User: A loop tyrosine stands out at this site on the DUF2250 domain-containing protein from Thermoproteus. How does my 80-residue minibinder meet it?

Target: MKDVLRKKLYIDILFHLKRAYIDYGKSIAKNLRVDLSEVIDALERLEELGLIERVGGHTLKRSKARFKLSNEVRKHHIYYKLSRAGELLLREVAREGPRAYLDVLSEEEKRALVDICRGHRVQHRAFIEMGLTDRNGGLTELGAKVASLLCPTCKLKLDTR

Starting binder: MSERDRREMIRAALRILPIAIKHGEKTLAEEIVSALGRLRRGLELPSGGVDYVEDVYEYLYDKLSPEEREAFETLFRLGS

Backbone model:
């Protein structure tokens, strides 16, 4: 379901896993420069949606490591990879590009996005979470591309920037 | 990473692949295939994937010959 587009972090995690194939929460948080707790919550939700899956259950029963230079127990990582559904979703999102957002924006949100492009100062938390605006309400590159699909005036501003 | 190091990592990965298959480690085999694809394109390996290979190595250690262990250790040494 494309509702994951409503949260940029979800999309960023999915594309990261497409590039890296397999990764775990702390490494994902480091690579995306996002707080670990937010990444853990997102991973749990993406798993619930069936877009990612856990790998490697054997690490709970492994023998002691002989090659570690310290006596510390190796920390357990929960590794994830994209599910088949996650791969198909990303293929569709990549194919559609900014147009994918037209399916997940309400008519009110579409109007608000165009207004922001025309210079009206509006802060919308949903746009920040989707990555369509920054925290100050300014359009991101993605937000400008989506707005340009909705209005020729917005396209003109994108071209001159 | 040098071209010599990259070729050595490819050789190590190619030795790990049958080890993964022998021990029924399907996800390790898939990670190694992904890693080979990246190495052949001149890309570096993501640390999360290398960490996964190391975790599986710790699990398998007592079941591996010295020669099999060397293949894993080469990958870690060069892929850090």
């Amino acid at each position: 379901m494309k509702d994951v587009l409503r949260k940029k972090l979800y999309i960023d995690i999915l594309f990261h896993l497409k590039r890296a194939y397999i990764d775990y929460g702390k490494s994902i948080a480091k690579n995306l420069r996002v707080d670990l707790s937010e990444v853990i919550d997102a991973l749990e939700r993406l798993e619930e949606l069936g877009l990612i899956e856990r790998v490697g259950g054997h690490t709970l029963k492994r023998s002691k490591a002989r090659f570690k230079l310290s006596n510390e127990v190796r920390k357990h990582h929960i590794y994830y990879k994209l599910s088949r559904a996650g791969e198909l979703l990303l293929r569709e999102v990549a194919r559609e590009g900014p147009r994918a957002y037209l399916d997940v924006l309400s008519e009110e949100e579409k109007r608000a996005l165009v207004d922001i492009c025309r210079g009206h100062r509006v802060q919308h938390r949903a746009f920040i979470e989707m990555g369509l605006t920054d925290r100050n309400g300014g359009l991101t590159e993605l937000g400008a591309k989506v707005a340009s699909l909705l209005c020729p005036t917005c396209k003109l501003k994108l071209d001159t920037r | 990473m040098s071209e010599r190091d990259r070729r050595e990592m490819i050789r190590a990965a190619l030795r790990i692949l049958p080890i993964a298959i022998k021990h029924g480690e399907k996800t390790l085999a898939e990670e190694i295939v992904s890693a080979l694809g990246r190495l052949r394109r001149g890309l570096e390996l993501p640390s999360g994937g290398v960490d996964y290979v190391e975790d599986v190595y710790e699990y398998l250690y007592d079941k591996l010959s010295p020669e099999e262990r060397e293949a894993f250790e080469t990958l870690f040494r060069l892929g850090s």

Model: That is target Tyr21, which lies against binder helix 2, while helix 3 reaches target Tyr24, Arg74 and Tyr79. All structures here are predicted, and each verdict on binding is computed from their interfaces rather than measured.

User: Call the best design so far the parent. What does A12S do? Binder Ala12, in helix 1, has no consistent target contact.

Model: It is predicted to destabilize the complex severely, leaving no reliable binding pose. Contacts don't explain this, though a polar serine might disturb the binder's own helix or packing. Ala12 stays.

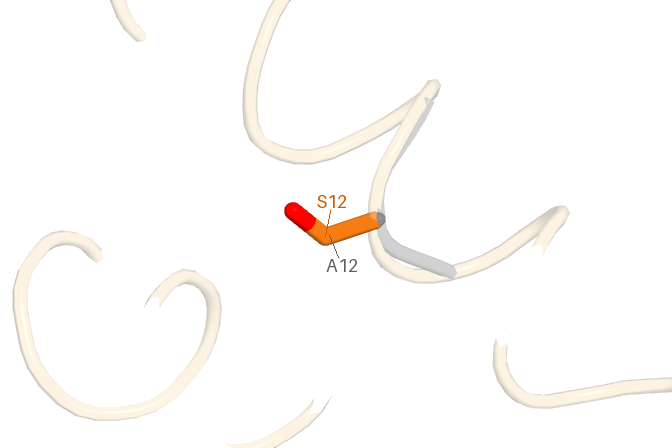
A12S is overlaid on the parent's pose, old side chain gray and new orange, with no target residue (blue in other close-ups) near enough to draw. Dashes in these pictures mark polar contacts in a single prediction; some don't hold up in repeat predictions, and the text doesn't count them.

User: What about P46M with Y59H? Binder loop residue Pro46 rests on target Ala20, and Tyr59 in helix 3 on target His58.

Model: This pair is predicted to destabilize the complex greatly and is dropped. The variant cannot be placed with confidence. Losing proline's rigidity or tyrosine's larger ring could be responsible.

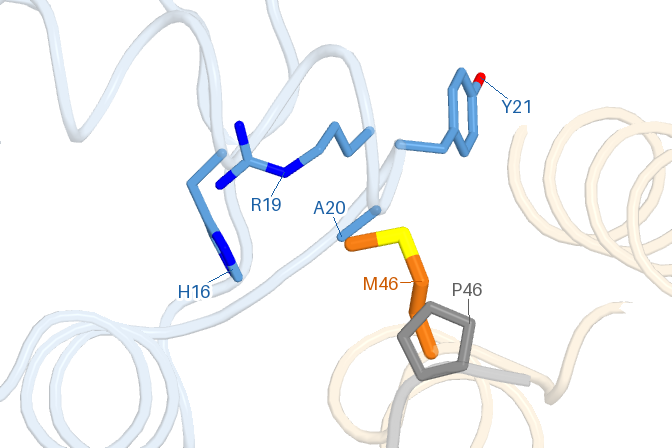
P46M is laid onto the parent's pose beside target His16, Arg19, Ala20 and Tyr21.

User: And E31Y? Glu31, in binder helix 2, lies against target Tyr21 and Ile22.

Model: The mutation is predicted to stabilize the complex substantially, so this variant becomes the parent. Tyr31 has the same neighbors, and its ring probably suits their aromatic and aliphatic surfaces better than a carboxylate does. Elsewhere, binder Glu25 gains packing and a hydrogen bond with target His58, while binder Glu30 loses its salt bridge to target Lys81.

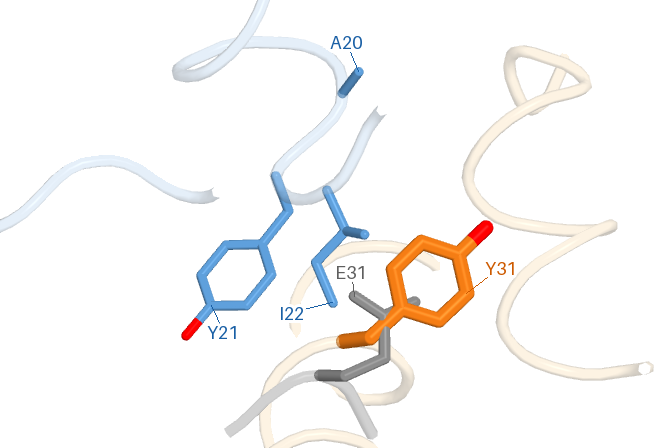
E31Y is shown with target Ala20, Tyr21 and Ile22.

User: How does D62E fare? Asp62, in binder helix 3, makes no lasting contact with the target.

Model: Predicted stability is about the same, and the parent stands. Glu62 only grazes target Ala65, so its extra reach seems to add little, although the bridge from binder Glu30 to target Lys81 returns.

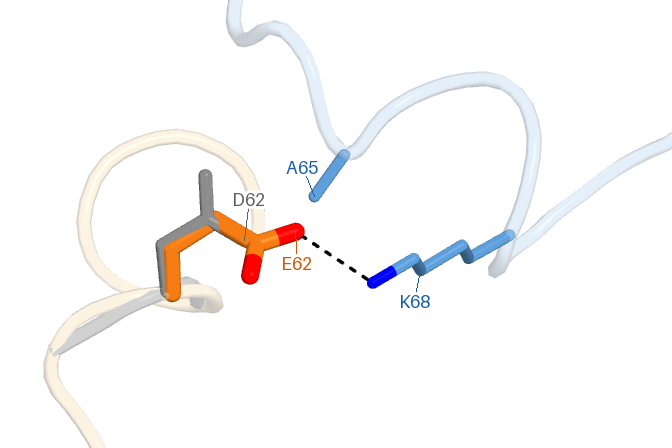
D62E appears near target Ala65 and Lys68, with the parent laid onto the variant's pose.

User: Suppose helix 3 takes Y52M and D55F. Binder Tyr52 touches target Ile22 and Tyr79, with a backbone hydrogen bond to the latter. Binder Asp55 packs against Tyr79 and hydrogen-bonds to it and to target Arg62's backbone.

Model: Together they are predicted to destabilize the complex sharply, and neither is kept. No dependable pose emerges. Methionine removes an aromatic ring, and phenylalanine cannot reproduce aspartate's side-chain hydrogen bonding; either may matter.

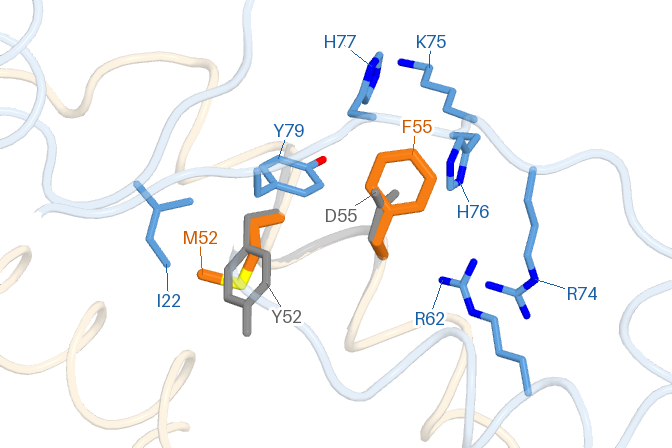
D55F and Y52M are overlaid on the parent's pose near target Ile22, Arg62, Arg74 and Tyr79.

User: What of E30I with G48E? Glu30, in binder helix 2, packs against and hydrogen-bonds to target Tyr21. Gly48, in helix 3, skims target Ile22, Asp23, Tyr24, Ser27 and Tyr79.

Model: Strong destabilization of the complex is predicted, so the parent remains. The variant has no convincing placement. A glutamate may crowd the space glycine occupies and repel target Asp23, but E30I could also contribute.

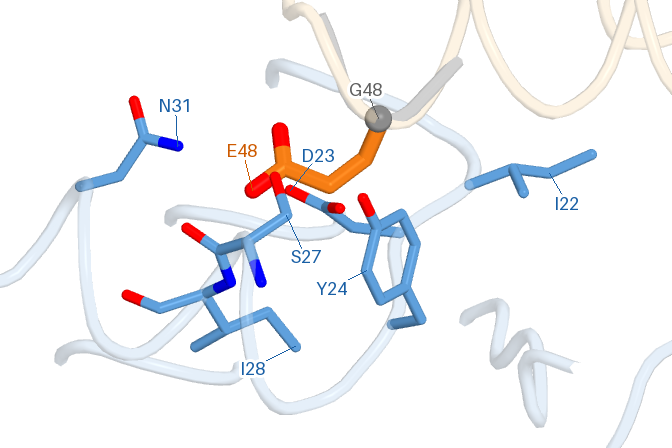
G48E is laid onto the parent's pose among target Ile22, Asp23, Tyr24 and Ser27.

User: And E30V with D55K? These replace the binder acids that hydrogen-bond to target Tyr21 and to Tyr79 and Arg62, respectively.

Model: This variant is predicted to destabilize the complex markedly and is set aside. Val30 and Lys55 still touch their tyrosines, but the hydrogen bonds disappear and the binder shifts. Binder Glu25 and Ser34 lose their packing, and Arg38 its bond to target Arg19's backbone. One plausible cause is lysine's positive charge near target Arg62 and Lys75.

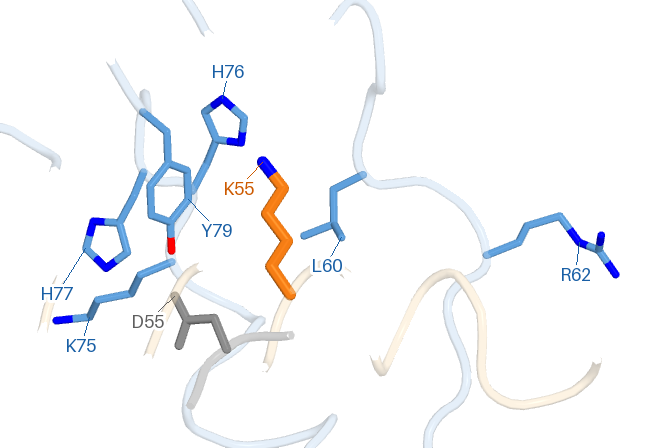
D55K is shown with target Arg62, Lys75, His77 and Tyr79.

User: What happens with E25N and G49K? Binder loop residue Glu25 packs and hydrogen-bonds with target His58, while Gly49, in helix 3, brushes target Ile22.

Model: They are predicted to destabilize the complex greatly, and the parent is retained. Without a trustworthy pose the cause is uncertain, though lysine may not fit where glycine approaches the target.

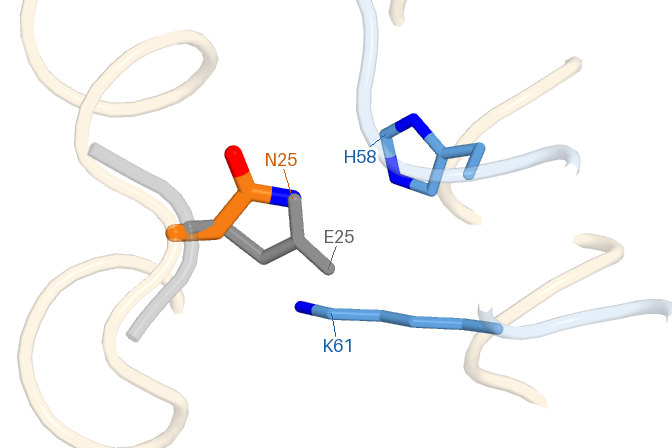
E25N is overlaid on the parent's pose beside target His58 and Lys61.

User: How about V56Y? In the parent, Val56 of helix 3 has no regular partner on the target.

Model: It is predicted to destabilize the complex, so valine stays. Tyr56 does pack against target His58 and hydrogen-bond to it, which leaves the loss unexplained. Added contacts need not improve a design.

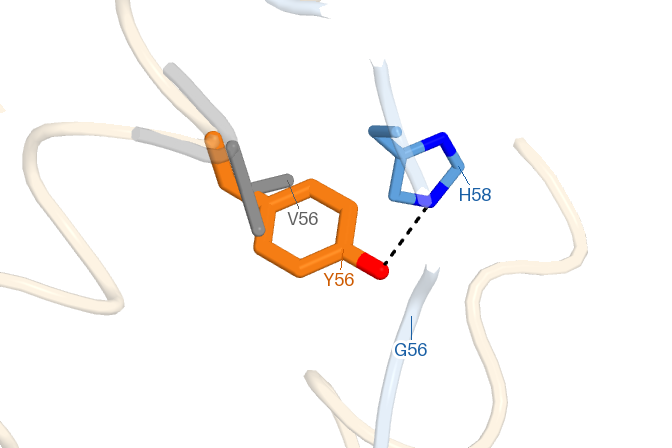
V56Y appears with target Gly56 and His58, the parent laid onto the variant's pose.

User: Consider E25V with S34Y. Binder Glu25 holds target His58, and Ser34, in helix 2, touches target Tyr21.

Model: The pair is predicted to stabilize the complex, and both mutations carry forward. Tyr34 covers target Ala20 and Tyr21 and hydrogen-bonds to Arg19's backbone, a bond binder Arg38 gives up. Binder Val25 and Tyr59 have no steady hold on target His58, while binder Glu30 regains target Lys81. The ring's broader coverage plausibly outweighs the losses, but neither mutation is tested alone.

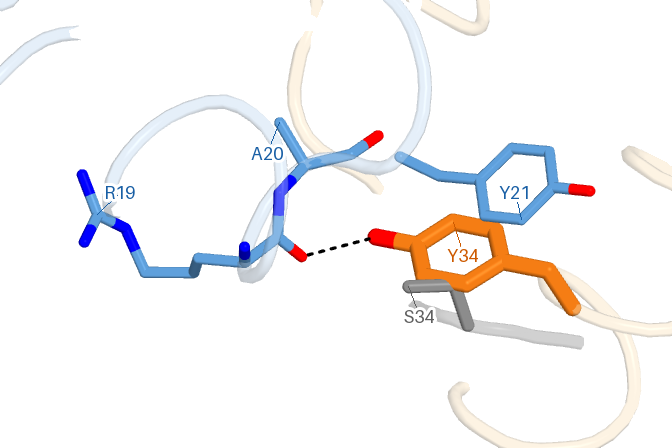
S34Y is shown with target Arg19, Ala20 and Tyr21.

User: What do D55A and E58L do in helix 3? Binder Asp55 packs and hydrogen-bonds with target Tyr79. Binder Glu58 forms salt bridges with target Arg62, Arg66 and Arg74, plus a backbone hydrogen bond to Ser63.

Model: The complex is predicted to be about as stable as before, so the parent holds. Ala55 still touches target Tyr79, and Leu58 meets target Phe67. Those polar links vanish, as does binder Tyr52's backbone bond to Tyr79. Nonpolar packing may compensate, or the bridges may be worth little in water.

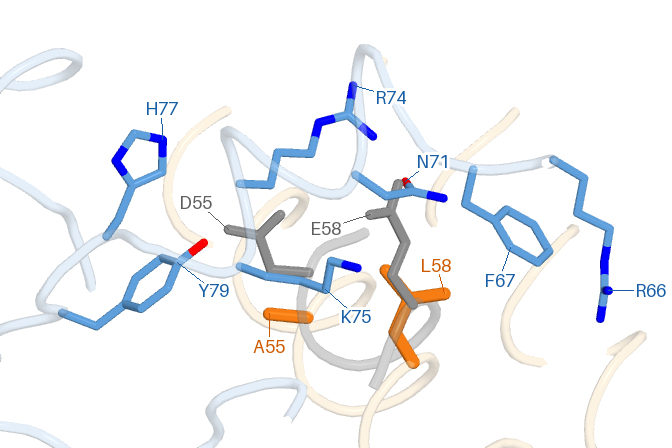
E58L and D55A are shown with target Arg66, Phe67, Arg74 and Tyr79.

User: And E30A with D55E? Binder Glu30 touches target Tyr21 and pairs with Lys81, while binder Asp55 engages target Tyr79.

Model: They leave predicted stability essentially unchanged and are not adopted. Ala30 still contacts Tyr21, and Glu55 preserves the packing and hydrogen bond with Tyr79. The Lys81 bridge appears dispensable here.

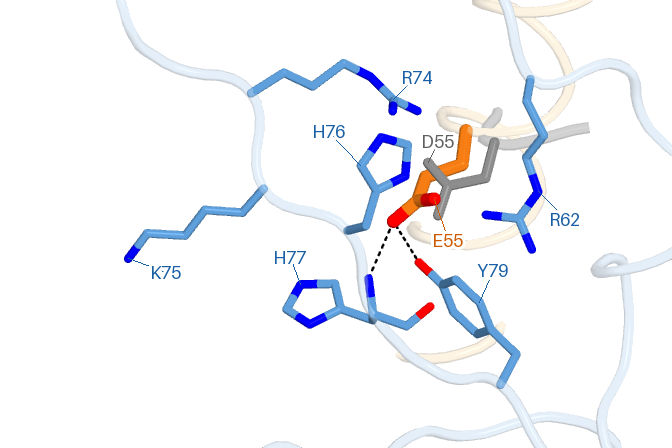
D55E is shown among target Arg62, Arg74, His77 and Tyr79.

User: What about Y52V with F76D? Binder Tyr52 now sits against target Ile22, Val55 and Tyr79, with its backbone bond intact. Phe76, in binder helix 4, has no persistent target contact.

Model: These are predicted to destabilize the complex severely, and both are discarded. No pose is well supported. Valine may underfill the ring's space, or aspartate may upset the binder's own hydrophobic packing.

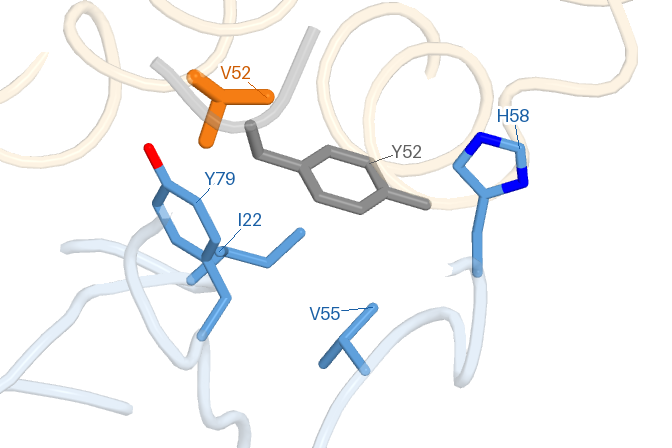
Y52V is shown with target Ile22, Val55, His58 and Tyr79.

User: How do P46Y and Y52F fare? Binder Pro46 touches target Ala20, and binder Tyr52 has the contacts just described.

Model: This variant is predicted to stabilize the complex and becomes the parent. Tyr46 spreads across target His16, Arg19 and Ala20, while Phe52 keeps the old contacts, suggesting that the hydroxyl is unnecessary. Wider packing at 46 may supply the gain, though the two effects cannot be separated.

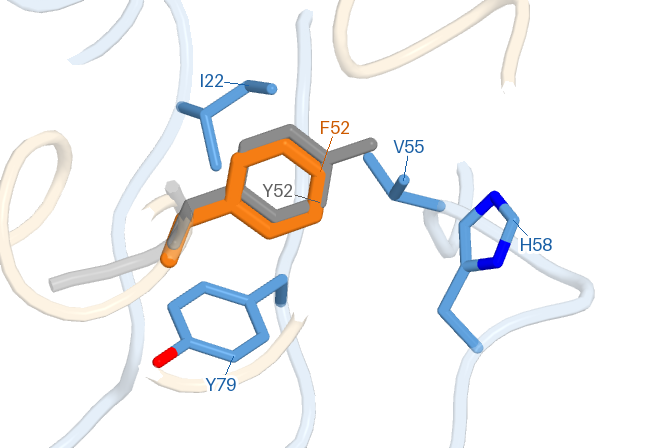
Y52F is shown with target Ile22, Val55, His58 and Tyr79.

User: And E58D? In this parent, binder Glu58 only brushes target Arg74.

Model: No appreciable change in stability is predicted, and Glu58 stays. Asp58 lies against target Arg62, Arg66 and Phe67 and forms a salt bridge with Arg62. This position seems to swap partners with little consequence.

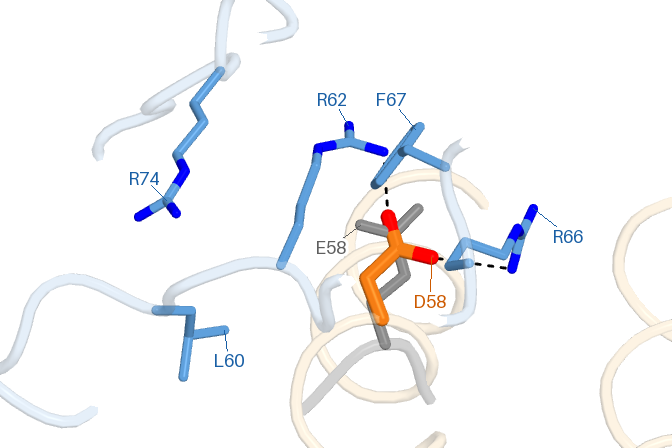
E58D is shown with target Arg62, Arg66, Phe67 and Arg74.

User: Which design ranks best overall, and what does this target want?

Model: The variant carrying E25V, E31Y, S34Y, P46Y and Y52F leads. It is predicted to stabilize the complex greatly relative to the start, with a confidently modelled interface.

Its sequence: MSERDRREMIRAALRILPIAIKHGVKTLAEYIVYALGRLRRGLELYSGGVDFVEDVYEYLYDKLSPEEREAFETLFRLGS

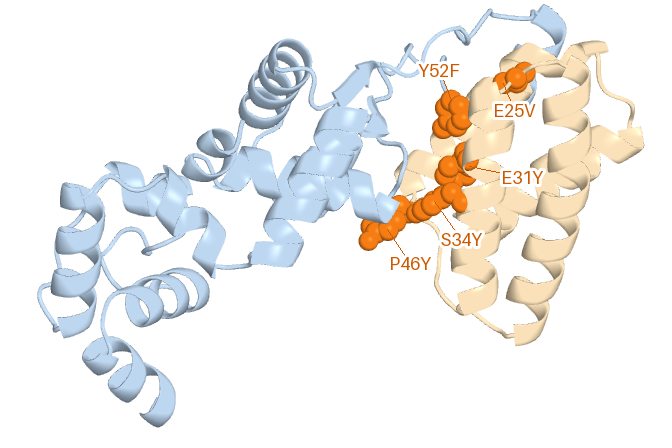
The final complex shows the target in pale blue and the binder in pale orange, with side chains that differ from the start as orange spheres.

The predictions favor aromatic side chains over the target's stretch from His16 to Ile22. Tyrosine at binder position 31 has the clearest support, while those at 34 and 46 come from paired mutations. They also favor keeping a ring at binder 52, against target Ile22, Val55 and Tyr79.

Binder Asp51 hydrogen-bonds to target Tyr24, and binder Glu54 and Asp55 pair with target Arg74, though 51 and 54 are never varied. Binder positions 30, 55 and 58 each tolerate losing their charge in some combinations.

The predictions disfavor serine at binder 12 and tyrosine at 56. With less certainty, because the mutations come in pairs, they also argue against long charged replacements for Gly48 or Gly49, methionine or valine at 52, lysine or phenylalanine at 55, and aspartate at 76.